Student: What is the target, and where does the binder sit on it?

Tutor: It is a bacterial enzyme, 6-carboxy-5,6,7,8-tetrahydropterin synthase. The site is a histidine-rich patch of strands and loops, with lysines at its edges. The structures and effects we discuss all come from a prediction model, and real binding may differ.

Student: The target sequence is: MYKAKVISYFSAAHFLRNYKGKCEKLHGHNWKVEVVLSKKSLNKTGMVMDFNEIKKILNEVLKDLDHKCLNELDYFKKKNPSSEEIACYIWLNLRKSIKYPSWLEEVRVWETENSCAIFSQKKG

The starting binder, a nanobody numbered sequentially along its chain, is: QVQLQESGGGLVQAGGSLRLSCAASGRTSSIFLLGWFRQAPGKEREFVATVFWSSGGAVYADFVKGRFTLSRDNAKNMVYLQMNSLKPEDTAVYYCGAIRPNTGSDGEGYADYWGQGTQVTVSS

The predicted pose of the binder on its target:
């Protein structure tokens, strides 16, 4: 398997509903997002997919989150915008935009430099 | 090392308008969100509106949508709260507050830095 990874960032505010503690008040992060594509064979130029193309698609998805209060997005009206749900949101929207959705292996969302949530393709 | 100074408070009749200003100085590059909070007598301080410092994107509490508008003057390090259609229940001390990234996990209250507050009184 050949794999390609791109990294991008977005900044957003959020709060966690039904949570007692610091996170129940409005706060924000500069989230790091990692996206991995995988293929068994390379294209004509020896790539999984052009990094600039992957990053462009990712950045279009992140525009919906960037500099927003995530709780105000329709997707997060009835779901807490935890890092896990954010990763799932990004994964679902990338699948709509990538020409071959089966190439999308995983989305990682880093809330801090040492804590991340992962959403990935189902593999037994 | 961020200093915040509010101005523009005062007495106004119901239905009237006021414009609050907050000047930020010091290490303003560390600011993630800058905005307004208010505290009425006997109540907890509550979120009103804030901007993402880098982009000017605004987040509003539900109770002020359509009546208050937040804007930023990046060149002057200023944030403004235009308050229209004021009601007696808007009477409070209004505080400018600055939030650094990733601080919601550590801090008490909303902000890392506060101004001195400015009194807004709305008479019937």
């Amino acid at each position: 398997m050949y794999k390609a990874k791109v990294i991008s960032y977005f900044s957003a505010a959020h709060f966690l509903r039904n949570y007692k503690g610091k996170c129940e008040k409005l706060h924000g992060h500069n989230w790091k997002v990692e996206v991995v594509l995988s293929k068994k064979s390379l294209n004509k130029t020896g790539m999984v997919m052009d990094f600039n193309e992957i990053k462009k698609i990712l950045n279009e998805v992140l525009k919906d989150l960037d500099h927003k209060c995530l709780n105000e997005l329709d997707y997060f009206k009835k779901k807490n915008p935890s890092s896990e749900e954010i990763a799932c949101y990004i994964w679902l929207n990338l699948r709509k935009s990538i020409k071959y959705p089966s190439w999308l292996e995983e989305v990682r969302v880093w809330e801090t430099e040492n804590s991340c949530a992962i959403f990935s393709q189902k593999k037994g | 090392q961020v200093q915040l100074q509010e101005s523009g408070g005062g007495l106004v009749q119901a239905g009237g308008s006021l414009r609050l200003s907050c000047a930020a100085s010091g290490r303003t590059s560390s600011i993630f969100l800058l905005g307004w909070f208010r505290q009425a007598p006997g109540k907890e301080r509550e979120f009103v509106a804030t901007v993402f410092w880098s982009s000017g994107g605004a987040v509003y509490a539900d109770f002020v949508k359509g009546r208050f508008t937040l804007s930023r003057d990046n060149a002057k390090n200023m944030v403004y709260l235009q308050m229209n259609s004021l009601k007696p229940e808007d009477t409070a001390v209004y505080y400018c507050g600055a939030i650094r990234p990733n601080t919601g996990s550590d801090g008490e209250g909303y902000a890392d830095y506060w101004g001195q507050g400015t009194q807004v009184t709305v008479s019937s």

Each step alters the parent sequence, the best design so far. What happens with tyrosine in place of Phe52 in CDR2, plus leucine for Gly104 and aspartate for Ser105 in CDR3?

Tutor: That is a large predicted loss. Phe52 lies against the target's Ala12, Ala13, His67 and Lys68, while Gly104 grazes the target's Lys22 and the backbone of Ser105 hydrogen-bonds to it. The variant cannot be placed reliably, and no single change can be blamed.

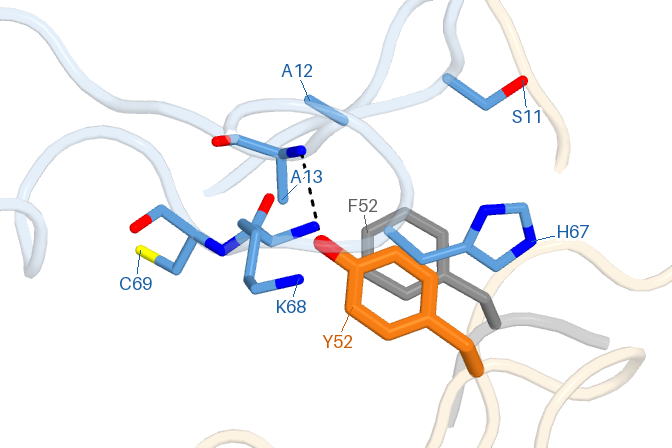
Tyrosine in place of Phe52 near the target's Ala12, Ala13, His67 and Lys68, with the old side chain gray, the new one orange and target residues blue. In every panel, a dashed line is a polar contact in that particular model; the text follows the consensus of the predictions, so the two can differ.

Student: And methionine in place of Ser55, in CDR2?

Tutor: It is predicted to be tolerated, with no gain. Methionine rests on the target's His67 as serine does. The hydrogen bonds from the binder's Ser54 to His67 and Ser105 to Lys22 disappear at no evident net cost. The parent sequence stays.

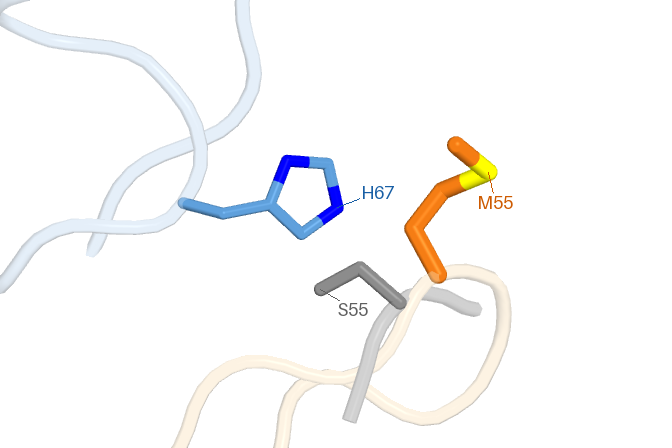
Methionine in place of Ser55, beside the target's His67.

Student: Proline in place of Thr50, at the start of CDR2?

Tutor: This ranks worse. Thr50 only brushes the target's Leu26, and the variant has no dependable pose. Proline restricts the backbone and lacks an amide hydrogen, so it may disturb the strand supporting the loop.

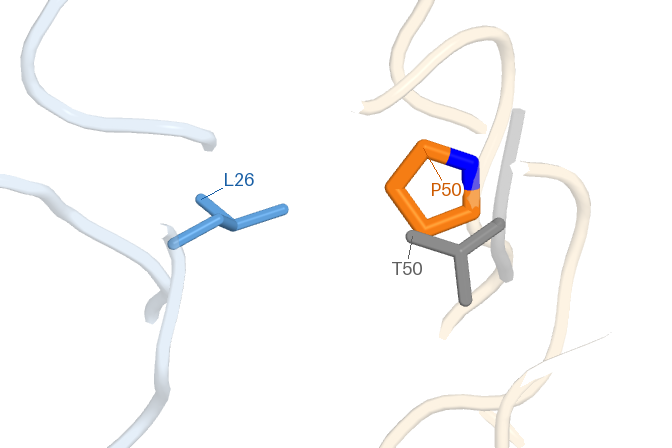
Proline in place of Thr50, near the target's Leu26.

Student: What about tyrosine in place of Phe52 with serine in place of Gly104?

Tutor: Expect a much weaker binder, whose position is uncertain. Both tyrosine variants fare badly, perhaps because the hydroxyl fits poorly where phenylalanine meets the target's Ala12 and Ala13. But both also replace Gly104, so the cause remains open.

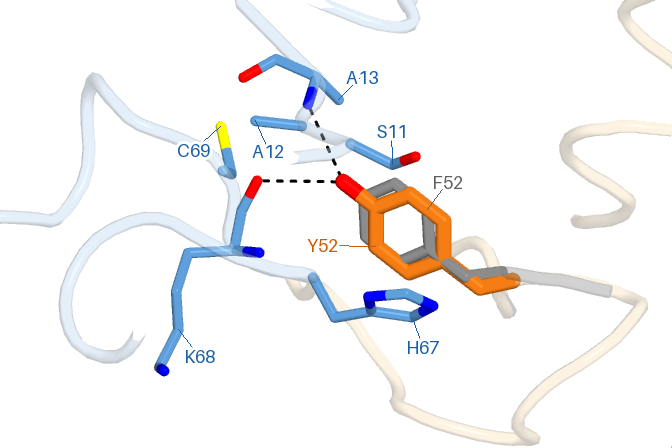
Tyrosine in place of Phe52, with the target's Ala12, Ala13, His67 and Lys68.

Student: Histidine in place of Ser54, in CDR2?

Tutor: It is predicted to impair binding. Serine hydrogen-bonds to the target's His67, and with histidine no clear pose emerges. The ring may be too bulky for this spot.

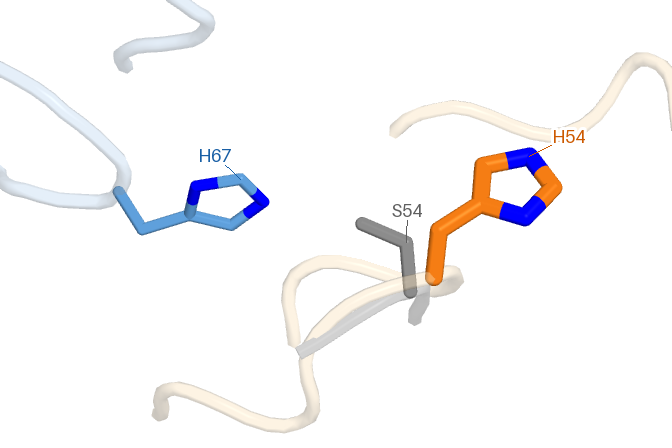
Histidine in place of Ser54, next to the target's His67.

Student: Valine in place of Gly109, in CDR3?

Tutor: The change is predicted to be damaging. Glycine makes only slight contact with the target's Lys25, and the variant's placement is unreliable. A branched, nonpolar side chain may suit neither the loop's shape nor its charged neighbor.

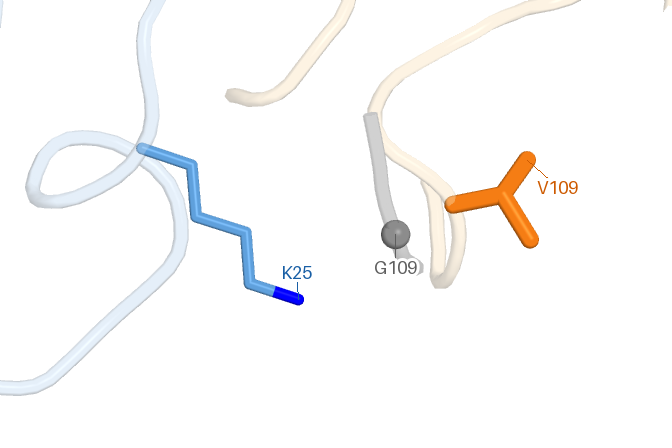
Valine in place of Gly109, with the variant laid onto the earlier design's pose near the target's Lys25.

Student: How does lysine in place of Ser54 do?

Tutor: It ranks worse, with no trustworthy pose. Losing serine's bond to the target's His67 may not be the whole reason, since the Met55 variant loses it harmlessly. Lysine and histidine are both larger than serine, which suggests limited room.

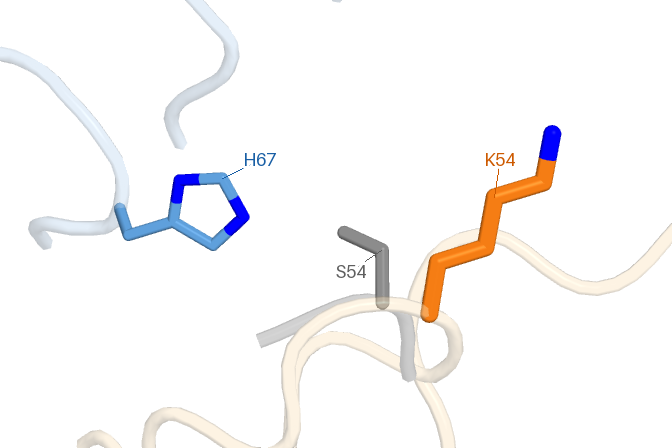
Lysine in place of Ser54, beside the target's His67.

Student: Leucine in place of Phe32, in CDR1?

Tutor: That is a predicted gain, and it becomes the parent sequence. Phenylalanine covers the target's Ser11, Gly28, His29 and Asn30, whereas leucine keeps only Gly28. However, the binder's Pro101 now settles against His29 and Asn30, and the backbone of its Asn102 bonds to His29, though Ser105 loses its bond to the target's Lys22. The smaller side chain seems to let CDR3 sit closer to the target strand.

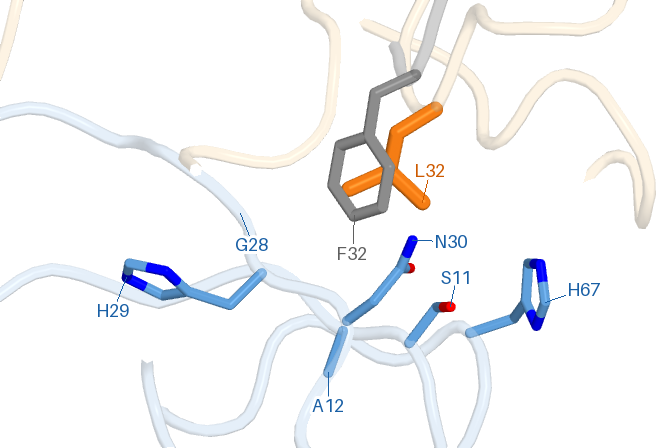
Leucine in place of Phe32, among the target's Ser11, Gly28, His29 and Asn30.

Student: And tryptophan in place of that Leu32?

Tutor: Binding is predicted to be greatly impaired. Leucine fits against the target's Gly28, while tryptophan leaves the complex poorly defined. Leucine leads, phenylalanine follows and tryptophan trails, as one would expect if bulk here crowds the interface.

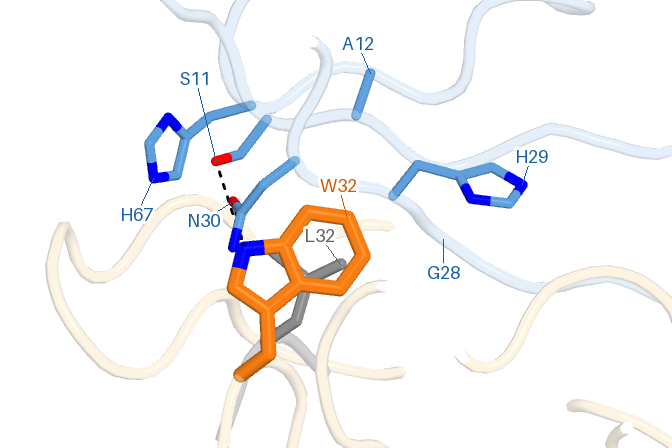
Tryptophan in place of Leu32, near the target's Gly28, His29 and Asn30.

Student: Serine in place of Asn102, in CDR3?

Tutor: This is expected to be a stronger binder, and it is carried forward. Serine keeps the backbone-to-backbone hydrogen bond with the target's Gly28 and still leans on His29, though the backbone bond to His29 goes. The backbone of the binder's Glu108 gains a bond to the target's Lys25. A shorter polar side chain may let the loop lie more comfortably.

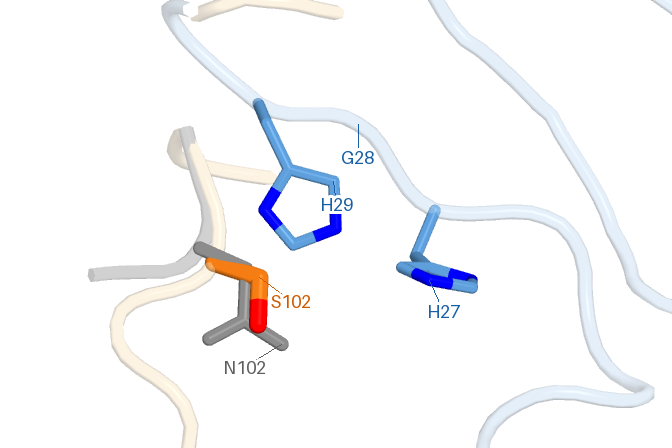
Serine in place of Asn102, along the target's His27, Gly28 and His29.

Student: What about valine in place of Ser55 together with aspartate in place of Gly109?

Tutor: The pair is predicted to be advantageous, and both enter the parent sequence. Valine keeps the contact with the target's His67. Asp109 and the neighboring Tyr110 now hydrogen-bond through their backbones to the target's Lys22. An acid plausibly suits this lysine-rich edge better than Val109 does, but the credit cannot be divided between the changes.

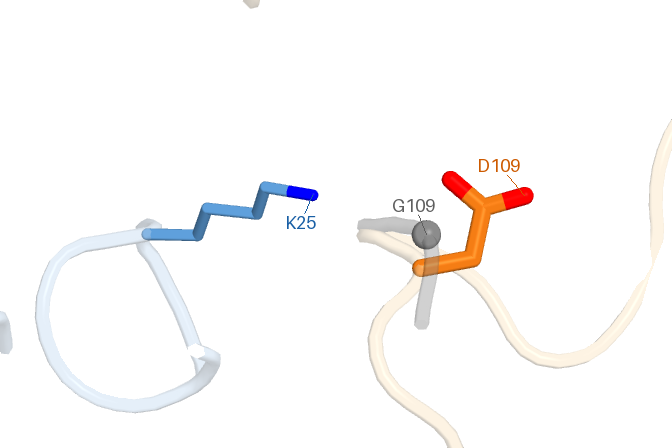
Aspartate in place of Gly109, near the target's Lys25.

Student: Threonine in place of Glu108, in CDR3?

Tutor: It ranks about the same and is not kept. Glutamate's hydrogen bond to the backbone of the target's Lys22 is lost, while the binder's backbone still bonds to the target's Lys25. The glutamate side chain looks dispensable.

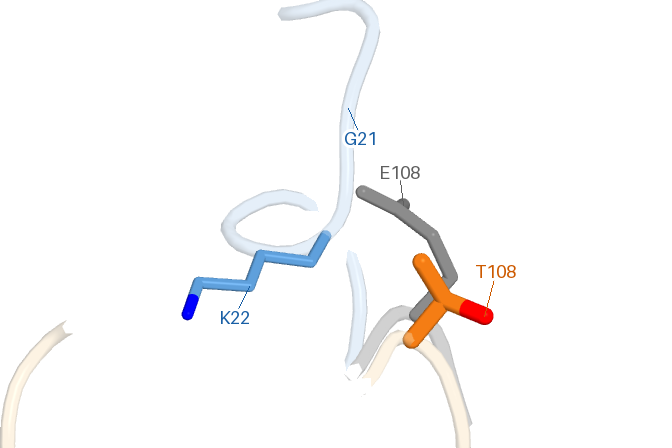
Threonine in place of Glu108, near the target's Gly21 and Lys22.

Student: Phenylalanine in place of Leu33 in CDR1, with glutamine in place of Thr103 in CDR3?

Tutor: Together they are predicted to be very damaging. Leu33 lightly touches the target's Ala13 and Leu26, and Thr103 skims the target's Thr112. Both replacements are larger and might crowd the interface, but without a reliable pose that is only a guess.

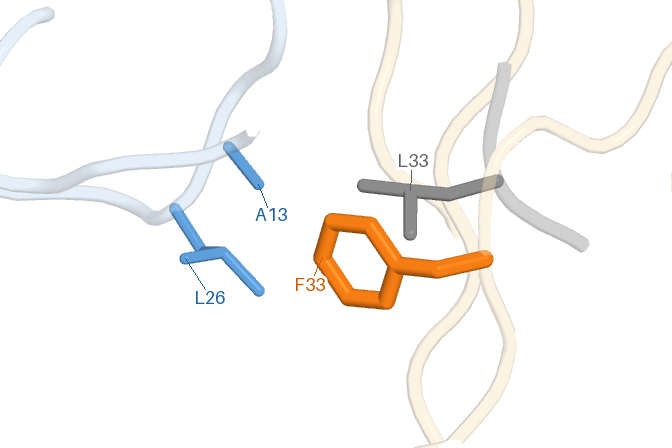
Phenylalanine in place of Leu33, near the target's Ala13 and Leu26.

Student: Valine in place of Thr50?

Tutor: No real change is predicted, so threonine stays. Valine has a similar shape and makes the same faint contact with the target's Leu26. The hydroxyl seems unnecessary, which fits the idea that proline's problem is the backbone.

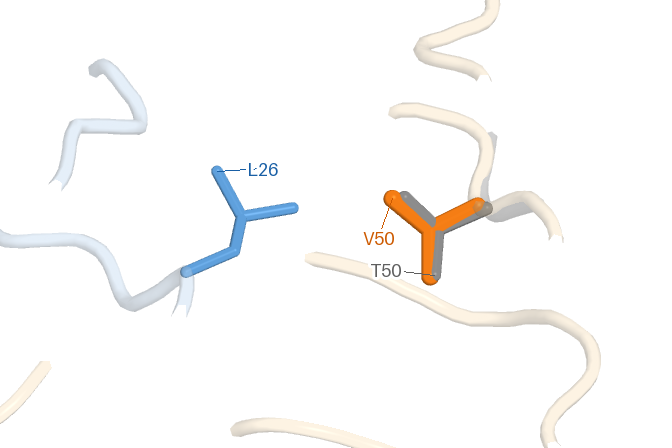
Valine in place of Thr50, beside the target's Leu26.

Student: Glutamine in place of both Phe52 and Tyr110?

Tutor: This ranks far worse, and the binder has no settled position. Phe52 covers the target's patch around Ala13 and His67, while Tyr110 lies against the target's Lys25 and bonds through its backbone to Lys22. Flexible, polar glutamine probably cannot replace a ring's broad surface, though either change could be responsible.

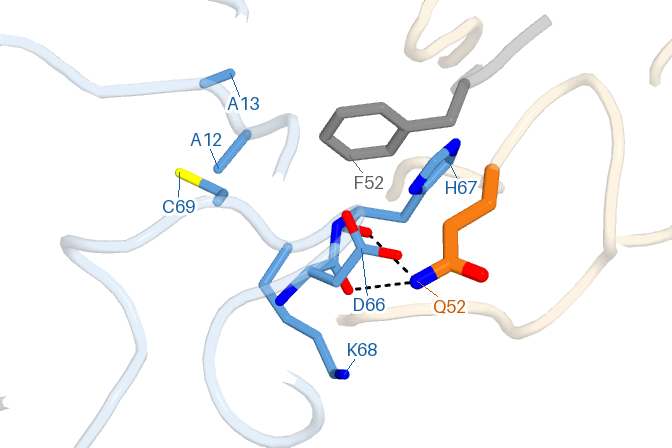
Glutamine in place of Phe52, with the target's Ala12, Ala13, His67 and Lys68.

Student: Phenylalanine in place of Leu32, glycine in place of Glu108 and serine in place of Asp109?

Tutor: The predicted loss is large. Phenylalanine reaches the target's Ser11 and Ala12 as well as Gly28, and Gly108 keeps the backbone bond to the target's Lys25. But Ser109 merely grazes Lys25, and the binder's residues 108 to 110 all lose their bonds to the target's Lys22. The earlier comparison makes phenylalanine a suspect, and a loosened CDR3 may contribute.

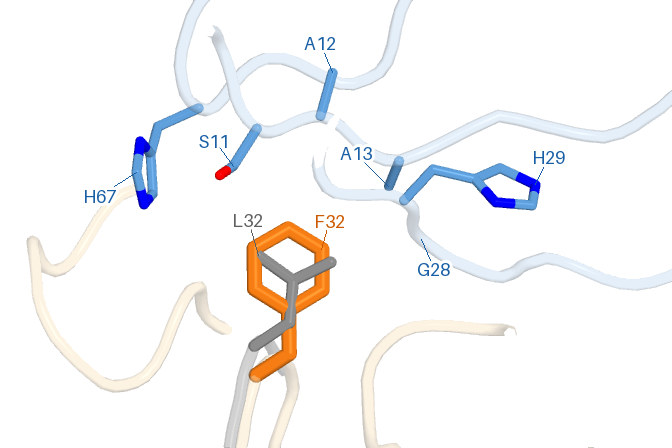
Phenylalanine in place of Leu32, among the target's Ser11, Ala12 and Gly28.

Student: Within CDR3, what about histidine in place of Ile99, glutamate in place of Asp106 and lysine in place of Glu108?

Tutor: The set is predicted to improve binding and becomes the parent sequence. Isoleucine hardly reaches the target's Leu26, whereas histidine lies against the target's His27 and hydrogen-bonds to the backbone of Gly28, as the binder's Ser102 side chain now does too. Position 106 has no steady contact before or after. Lys108 gives up glutamate's bonds and only brushes the target's Lys25, while Asp109 forms a salt bridge with that lysine. Asp109 and Tyr110 both release the target's Lys22. His99 is a plausible source of the gain, but it is never tried alone.

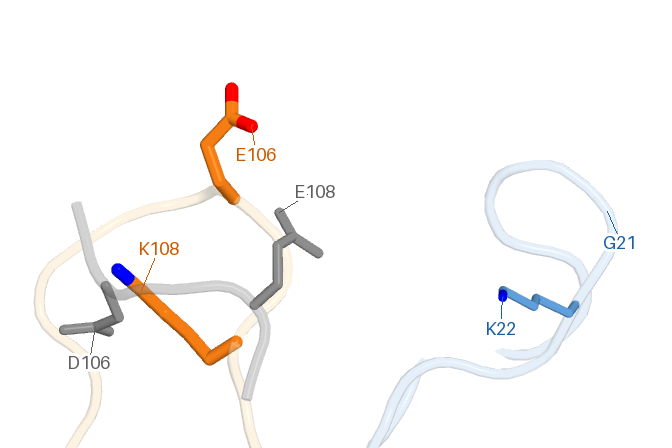
Lysine in place of Glu108 and glutamate in place of Asp106, with the target's Gly21 and Lys22.

Student: Asparagine in place of Gly104?

Tutor: It is predicted to be tolerated, without benefit, and is not kept. Glycine skims the target's His29, Glu111 and Thr112, and asparagine only skims His29 and Thr112. Glycine is apparently not essential in this parent sequence, which casts a little more suspicion on Tyr52 in the earlier steps.

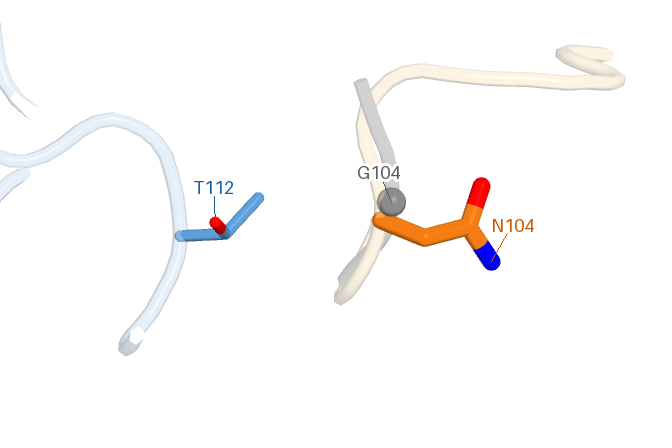
Asparagine in place of Gly104, near the target's Thr112.

Student: Which design is best overall?

Tutor: The one carrying Leu32, Val55, His99, Ser102, Glu106, Lys108 and Asp109. It ranks far better than the start, and its predicted interface is confident. Its sequence is: QVQLQESGGGLVQAGGSLRLSCAASGRTSSILLLGWFRQAPGKEREFVATVFWSVGGAVYADFVKGRFTLSRDNAKNMVYLQMNSLKPEDTAVYYCGAHRPSTGSEGKDYADYWGQGTQVTVSS

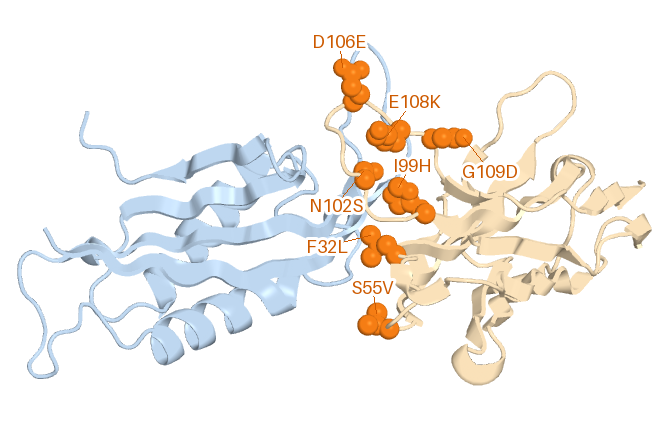
The whole final complex, with the target pale blue, the binder pale orange and side chains that differ from the start as orange spheres.

Student: So what does this target want from a binder?

Tutor: The predictions favor a close fit along the target's His27 to Asn30, with exposed backbone at Gly28 met by hydrogen bonds. The binder supplies this through His99, Pro101 and a small, polar Ser102, with a medium-sized nonpolar Leu32 leaving them room.

They also favor nonpolar cover nearby: the binder's Phe52 on the target's Ala12, Ala13, His67 and Lys68, Leu33 on Ala13, Phe47 on Leu26 and Val59 on Cys69. Beside the target's His67, the binder's position 54 does best as small, hydrogen-bonding serine, while 55 is more permissive. The target's Lys25 is met by an acidic Asp109 and an aromatic Tyr110.

The predictions argue against large rings at binder position 32, bigger side chains at 54, proline at 50 and valine at 109. Replacing Phe52, Tyr110, Leu33 or Thr103 also looks risky, though that evidence comes only from combined changes.